Shaping a nanobody against a Stage 0 sporulation protein A homolog

A tyrosine stands out on one strand of the Stage 0 sporulation protein A homolog from a Clostridiaceae bacterium, its aromatic ring and polar hydroxyl set among hydrophobic, polar and charged neighbours. This protein is the target, and the binder is a nanobody of 115 residues.

The target has the sequence: MRYVVVDDEPKIRQGLAAFLTNRKDCEEVASFGTASAAYEYLSNQPVDVLLTDIRMPGLSGLELIERLRTNYPDLDIIIISGYGEFGYAQKALELGVRQYLTKPTDLIKLTRVLDDLASEHMESPLPEDLMIRNVISFMEHNLDRDIRLSHLADIGFVTPNYLCRRFKELTNSSPMEYLTRLRLEKAKNLLQDPSYSVEVIAQKAGYNSRRSFSRAFNREYGLSPQDFRNKNNQE

The starting binder has the sequence: QVQLVESGGALVQPGGSLRLSCAASGFTVETNAMRWYRQAPGKEREWVAGMLSLVGITSYEDSVKGRFTISRDDARNTVYLQMNSLKPEDTAVYYCNVYRGREYWGQGTQVTVSS

Computed backbone of the complex, before any changes:
């Protein structure tokens, strides 16, 4: 796994970096004294796990996380913070952090969290390639939006041609074919809830019209969205 | 793989109590941030309570503070939501949630508070 550590205190930053470097799963550790430097790095490099403090000069750790979540909704984030900062716990939970640990850092607890993360990566049905996982994560959180191949390539830090080749190698699909399947799977699940109209489902699955949705759904599943719903309601 | 199963939803009178359960599999609740959400008819899903398990930090939405308590049982790998002094506005489907690189949701359990 690739780690980033952000803490303005050099001894804490260096201690965490050394601890992470000694892990069997460690491929790379980068450390930064400011959230701004970390944000620039994270905007140009794929990362598996971010360990960040909250209170730092300039940009706070929570502001760093907020900015990252737009493009990296599934980035695993661990907050390491002073005891008296528990008032940030609600915001941390809203931002989807993996865990909140107090200073001084309990390395036994940190080890348990990181071992759980490493086990998840080994057991995931998703591709092992971090770039491809980041692209899939972005798709899954933005299905209802207009998604272009060029933006997916930007998320992956690659050219569109490289993304298509690599995506095909790991998923047996082009990025846009994979996106279409994700959208139709979401629509299939939403059709099980009768409170959603087919038109609302089409919009939530990122289709501009019910007609284009119905054609794509029929091509993938062999029946119309309404027929699929009717068949399931008889069960 | 990761699975969350909520249970314990029921019809109760105003002022009553319920305990919801979220049985987890494929991960341990101890090492993960666990959350409860609810969705009332015609409304968006809203956060209710959360737990950052390793440090025992809990947080609650303002309208449920003092009435609802989130807890866990590590031996059963289960998270609970104890709901006391229930009000009609607490009527919703309640969902358990975990963030393990992505969001995972349970199927939900219906809580109805009416006389």
């Amino acid at each position: 796994m690739r780690y980033v550590v952000v803490d303005d205190e050099p001894k804490i930053r260096q201690g965490l970096a050394a601890f992470l470097t000694n892990r069997k799963d460690c491929e790379e550790v980068a450390s930064f004294g400011t959230a701004s430097a970390a944000y620039e790095y994270l905007s140009n490099q794929p990362v598996d796990v971010l360990l960040t403090d909250i209170r730092m000069p300039g940009l706070s750790g929570l502001e760093l996380i907020e900015r990252l979540r737009t493009n990296y909704p599934d980035l695993d984030i661990i907050i390491i913070s002073g005891y008296g900062e528990f008032g940030y716990a609600q915001k941390a939970l809203e931002l989807g952090v993996r865990q909140y640990l107090t200073k001084p850092t309990d390395l036994i607890k940190l080890t348990r969290v990181l071992d759980d993360l490493a086990s998840e990566h080994m057991e995931s049905p998703l591709p092992e390639d971090l770039m491809i996982r980041n692209v899939i994560s972005f798709m899954e959180h933005n299905l209802d939006r207009d998604i272009r191949l060029s933006h997916l390539a930007d998320i992956g830090f690659v050219t569109p041609n490289y993304l298509c080749r690599r995506f095909k190698e790991l998923t047996n699909s082009s990025p846009m074919e994979y996106l279409t399947r994700l959208r139709l799977e979401k629509a299939k699940n939403l059709l099980q809830d009768p409170s959603y109209s087919v038109e609302v489902i089409a919009q939530k699955a990122g289709y501009n019209s019910r007609r284009s949705f119905s054609r794509a759904f029929n091509r993938e599943y062999g029946l119309s969205p309404q027929d699929f719903r009717n068949k399931n309601n008889q069960e | 793989q990761v699975q969350l199963v909520e249970s314990g939803g029921a019809l109760v009178q105003p002022g009553g109590s319920l305990r919801l359960s979220c049985a987890a599999s494929g991960f341990t609740v101890e090492t993960n941030a666990m959350r409860w959400y609810r969705q009332a008819p015609g409304k968006e899903r809203e956060w209710v309570a959360g737990m950052l398990s390793l440090v025992g930090i809990t947080s609650y939405e303002d309208s449920v503070k003092g009435r609802f308590t989130i807890s866990r049982d590590d031996a059963r790998n289960t998270v609970y939501l104890q709901m006391n002094s229930l009000k009609p506005e607490d009527t919703a489907v309640y969902y358990c949630n975990v963030y393990r690189g992505r969001e995972y949701w349970g199927q939900g359990t219906q809580v109805t508070v009416s006389s």

All structures and effects on binding described here come from computational prediction, and none from laboratory measurement. Each round alters the best design so far, called the template, and is judged against it. Residues are numbered sequentially along each chain, not by an antibody convention.

Round 1 changes the binder from R to F at position 35, in CDR1, and from V to I at position 55, in CDR2. According to the prediction, the pair makes the binder worse at holding the target. One change trades a positive charge for an aromatic ring and the other enlarges a branched side chain. Neither the starting design nor the variant can be placed reliably on the target, so contacts offer no explanation, and the starting design remains the template.

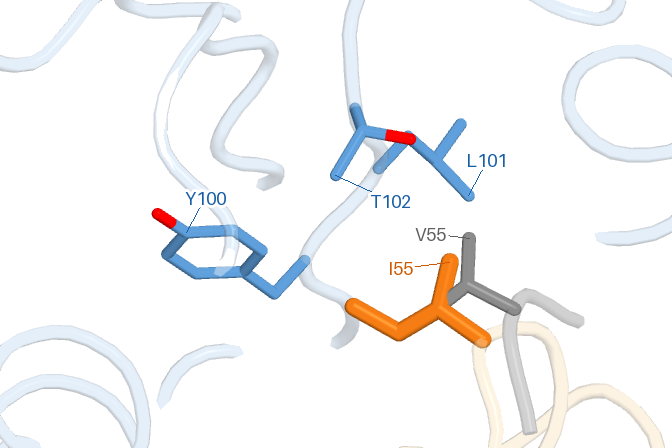
The V to I change at binder position 55 is shown with target Y100, L101 and T102, with the old side chain in gray, the new one in orange and the target residues in blue. Each close-up shows one of several predicted models, with close polar atoms joined by dashes; the text counts only contacts that most of the models share.

Round 2 combines A to L at position 33, in CDR1, with R to Y at position 100, in CDR3. This binder is expected to bind less avidly than the template. A methyl group gives way to a bulkier hydrocarbon and a flexible cation to a neutral ring, but the binding geometry is uncertain both before and after. Both changes are dropped.

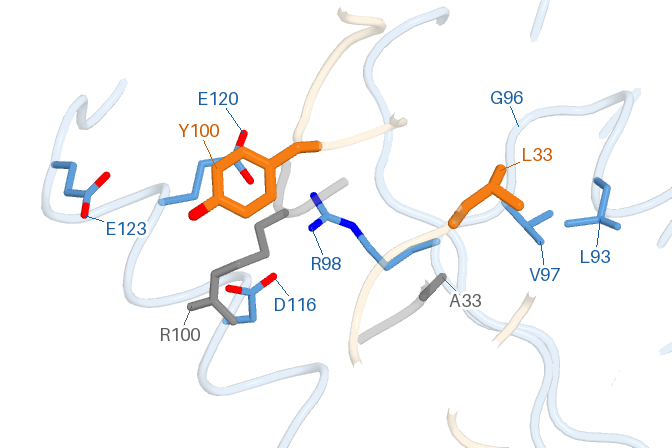
The binder changes A to L at position 33 and R to Y at position 100 appear with target residues including L93, R98, D116 and E120.

Round 3 changes G to Y at position 101, in CDR3. The variant is predicted to bind the target worse. Glycine permits backbone shapes that tyrosine adopts poorly, so the loop may lose a useful freedom, although without a dependable complex for either design this is conjecture. The glycine stays.

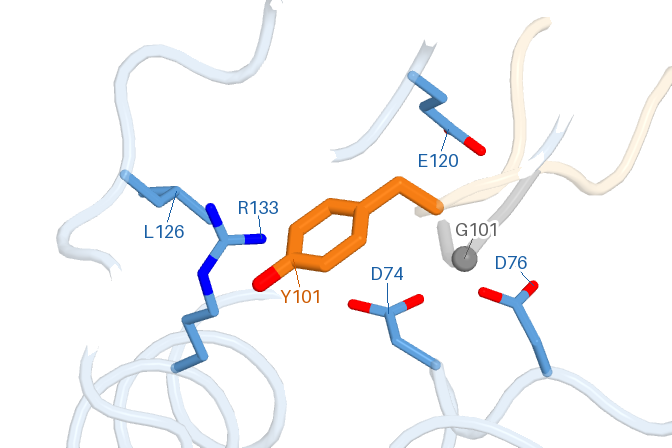
The G to Y change at binder position 101 is drawn with target D74, D76, E120, L126 and R133.

Round 4 pairs E to D at position 30, in CDR1, with L to N at position 52, in CDR2. The computed verdict is weakened binding relative to the template. The first change shortens an acidic side chain, while the second replaces a hydrophobic group with a polar amide of similar size. No trustworthy interface emerges to tell their effects apart, and neither is kept.

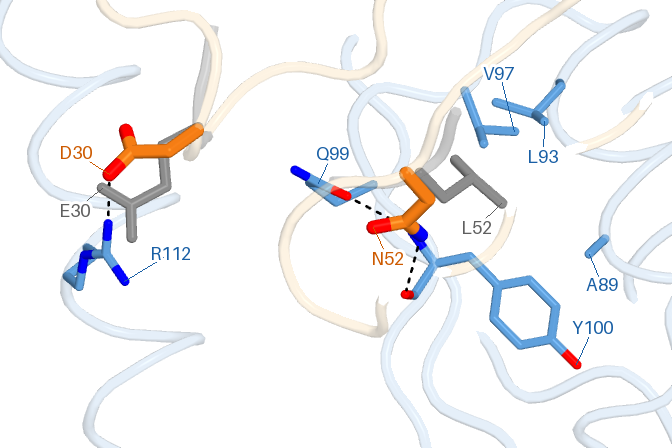
The binder changes E to D at position 30 and L to N at position 52 are shown with target residues including L93, V97, Y100 and R112.

Round 5 introduces N to R at position 32, in CDR1, and R to N at position 102, in CDR3. Modelled binding moves downward from that of the template. In effect a positive charge passes from one loop to another, leaving the overall composition the same. The binder still has no settled position on the target, and the exchange is discarded.

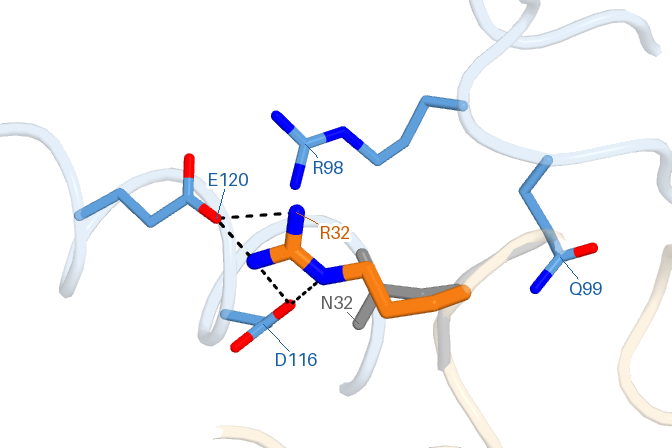
The N to R change at binder position 32 appears with target R98, Q99, D116 and E120.

Round 6 changes L to R at position 54, in CDR2. By the prediction, this loosens the binder's hold on the target. A long, charged side chain replaces a hydrophobic one, but neither has contacts reliable enough to interpret. The leucine is retained.

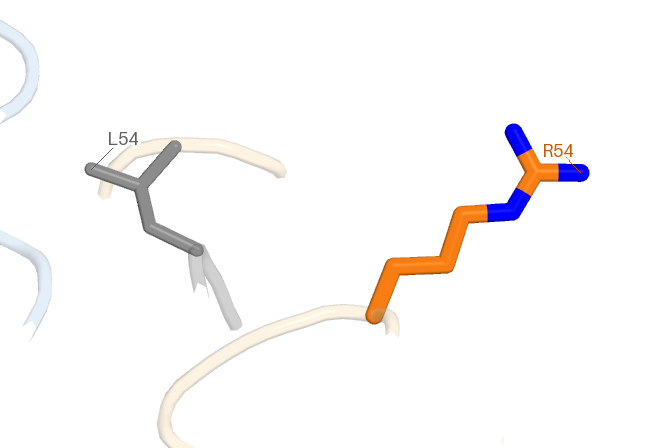
The L to R change at binder position 54 is shown with the old binder laid onto the new pose and no target residue near enough to draw.

Round 7 changes N to Q at position 32, in CDR1. The resulting binder is expected to bind less avidly than the template. The amide is preserved and extended by a methylene group, yet the arrangement of the two proteins stays unresolved. The starting design continues as the template.

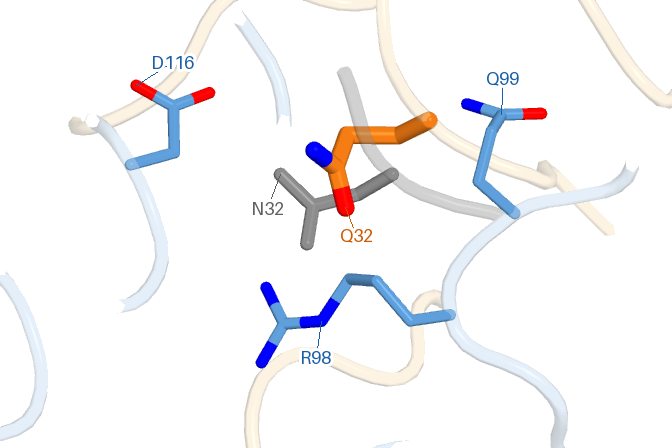
The N to Q change at binder position 32 is drawn with target R98, Q99 and D116.

Round 8 changes L to F at position 52, in CDR2. The variant is predicted to bind the target far better. Whereas the leucine design has no dependable placement, binder F52 rests against target A92 and L93 in a helix, V97 in a loop, and Q99 and Y100 in the following strand. Both side chains are hydrophobic, so the likely advantage is shape: a broad, rigid ring may fill the space between helix and strand more completely, with target Y100 as an aromatic partner. This design becomes the template.

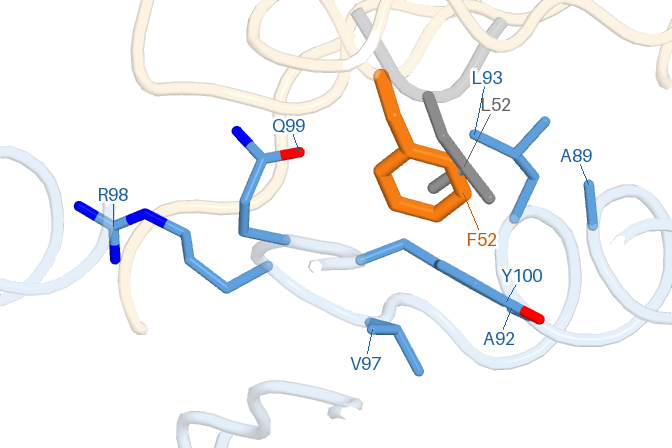
The L to F change at binder position 52 is shown with target A89, A92, L93, V97, R98, Q99 and Y100.

Round 9 makes two changes in CDR2, F to A at position 52 and V to L at position 55. Computed binding is greatly weakened relative to the template. In the template, binder F52 lies between the target's helix and strand and binder V55 leans on target L101, but the variant can no longer be positioned with confidence. Loss of the ring is a plausible cause, although the change at position 55 may contribute. Neither is carried forward.

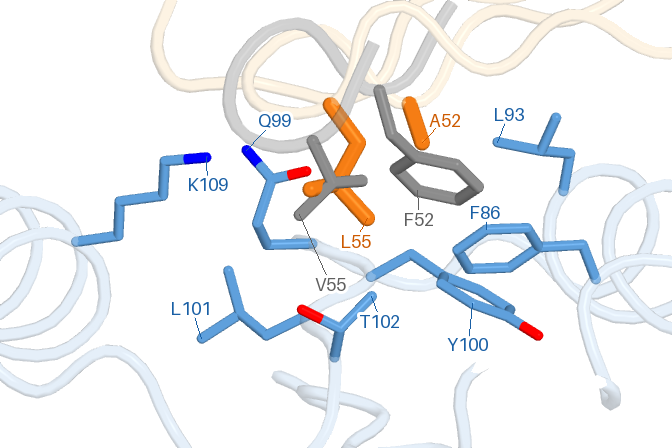
The binder changes F to A at position 52 and V to L at position 55 appear with target residues including L93, Q99, Y100 and L101.

Round 10 changes S to A at position 53, in CDR2. Modelled binding moves neither appreciably up nor down. The serine only grazes target Q99, and the alanine has no consistent partner; elsewhere, binder Y99 stops packing against target R69. The serine hydroxyl therefore seems to contribute little, and the template stands.

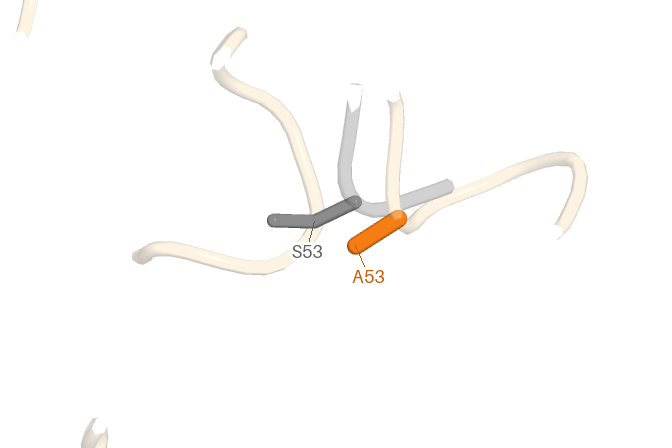
The S to A change at binder position 53 is shown, with no target residue close enough to draw.

Round 11 changes F to Y at position 52. According to the prediction, this makes the binder worse at holding the target. The tyrosine keeps the same packing partners and adds hydrogen bonds to the backbone of target A92, L93 and V97. However, the main-chain hydrogen bond between binder A33 and target R98 disappears. Accommodating the hydroxyl may shift the binder, and stripping water from it may cost more than the new bonds repay. Extra hydrogen bonds need not improve a design, and F52 stays.

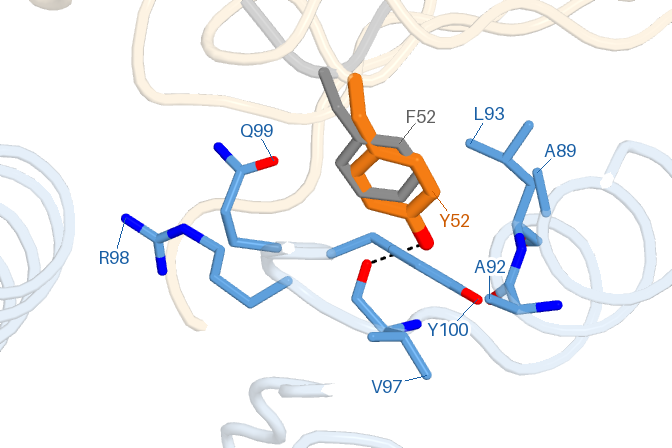
The F to Y change at binder position 52 is drawn with target residues including A92, L93, V97, R98 and Y100.

Round 12 changes S to V at position 53. This binder is expected to bind more avidly than the template. Like the serine, the valine merely brushes target Q99, and a backbone hydrogen bond from binder T31 to that residue is lost, so the contacts do not explain the gain. Possibly a beta-branched side chain steadies the loop beside binder F52 in a way that serine and alanine cannot. The template now carries F52 and V53.

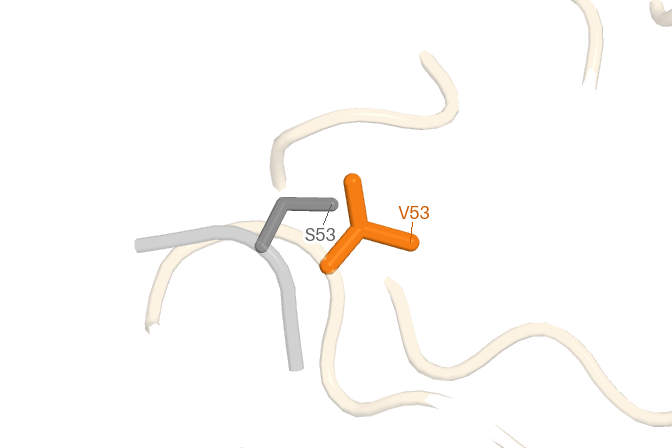
The S to V change at binder position 53 is shown without target residues, as none lies near enough.

Round 13 joins T to Y at position 31, in CDR1, with F to L at position 52. The variant is predicted to bind the target far worse. Binder Y31 still lies against target R112 and D116 and makes a backbone hydrogen bond to target Q99, but it lacks the threonine's hydrogen bond to D116. Binder L52 reaches only target L93 and Y100, whereas the phenylalanine also meets A89, A92, V97, R98 and Q99.

The disturbance extends further. Binder E30 loses its salt bridge to target R112, binder A33 its main-chain bond to target R98, and binder R35 its packing against target L93, although binder Y99 gains a hydrogen bond to target D74. An underfilled pocket would agree with round 8, but the two changes are not separated here. Both are rejected.

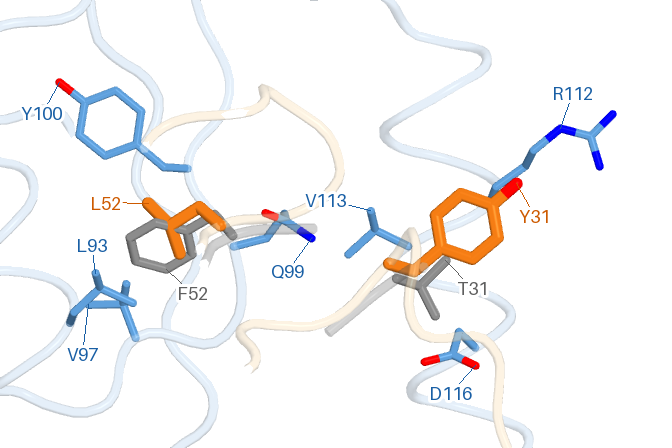
The binder changes T to Y at position 31 and F to L at position 52 appear with target residues including L93, Q99, Y100, R112 and D116.

Round 14 changes L to M at position 54, in CDR2. Computed binding is essentially unchanged relative to the template. The leucine contacts target K109, and the longer, more flexible methionine also reaches R112 and V113 on the same helix. The broader contact may be offset by the cost of ordering a mobile side chain. The template keeps L54.

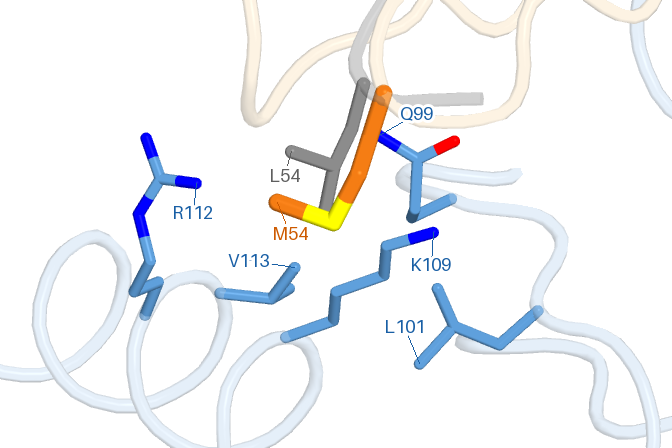
The L to M change at binder position 54 is shown with target Q99, L101, K109, R112 and V113.

Round 15 combines F to E at position 52 with G to N at position 101, in CDR3. Modelled binding moves sharply downward. In the template, binder F52 occupies its pocket while binder G101 lightly touches target D74, D76, R98 and E120; the variant has no reliable binding geometry. A carboxylate is probably ill suited to the largely nonpolar pocket, and round 3 suggests that replacing the glycine may carry its own cost. The template is unaltered.

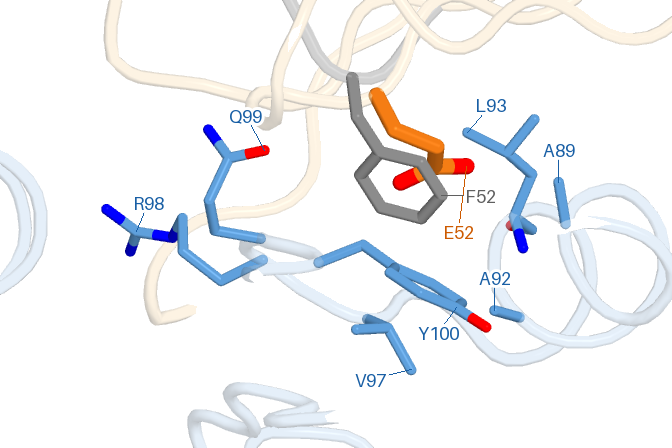
The F to E change at binder position 52 is shown with the variant laid onto the earlier design's pose, among target residues including A92, L93, V97 and Y100.

Round 16 makes two changes in CDR3, Y to R at position 99 and E to D at position 103. By the prediction, they make the binder better at holding the target. The old tyrosine packs against target R69 and G96 and forms hydrogen bonds with R69 and the backbone of P73 and D74. The arginine keeps the contacts with target G96 and P73, forms a salt bridge with D74 and hydrogen bonds to H141, though it also lies near the like-charged R69. At binder position 103, either acid only skims target H141. Meanwhile binder R100 gives up its packing against target R98 and its salt bridge to E120. The new pairing with target D74 may outweigh these costs, but neither change is tested alone. Both are carried forward.

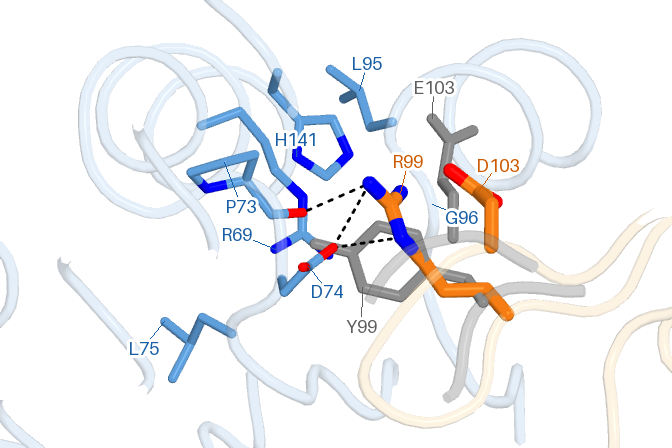
The binder changes Y to R at position 99 and E to D at position 103 are drawn with target residues including R69, P73, D74, G96 and H141.

The best design overall thus carries F52, V53, R99 and D103. It is predicted to bind far better than the starting design, and its interface is modelled with confidence.

Its sequence is: QVQLVESGGALVQPGGSLRLSCAASGFTVETNAMRWYRQAPGKEREWVAGMFVLVGITSYEDSVKGRFTISRDDARNTVYLQMNSLKPEDTAVYYCNVRRGRDYWGQGTQVTVSS

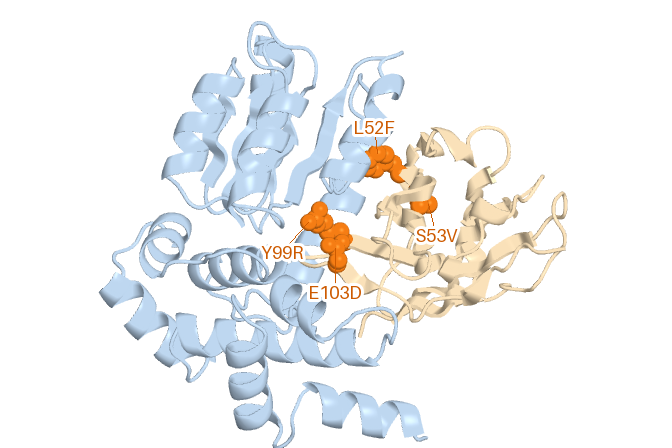
The whole final complex is shown with the target in pale blue, the binder in pale orange and the side chains that differ from the start as orange spheres.

Above all, the predictions favor phenylalanine at binder position 52, a nonpolar ring seated between the target's helical A89, A92 and L93 and its stretch from V97 to Y100. Valine is preferred beside it at position 53, despite making little contact, and position 54 accepts leucine or methionine against target K109. Around this centre, binder I57 rests on target Y100, binder R35 on target L93, and binder W47 and S59 on target Q90.

The rest of the modelled interface is largely polar, and most of its contacts are not tested individually. In CDR1, an acid at position 30 pairs with target R112, the small polar T31 and N32 bond to target D116, and A33 meets the backbone of target R98. In CDR3, arginines at positions 99, 100 and 102 pair with target D74, D116 and E140 respectively, with the gain from binder R99 seen only alongside D103, while binder G101 makes a backbone hydrogen bond to target E120. Framework Q39 and E44 reach target Y196 and K204.

The predictions disfavor leucine or tyrosine at binder position 52, and designs with alanine, asparagine or glutamate there also fare worse, though each carries a second change. Every variant that replaces binder N32 or G101 falls behind too, as does arginine at position 54. What they favor against this target is a well-fitted aromatic anchor, an undisturbed backbone contact next to it, and complementary charges around the edge.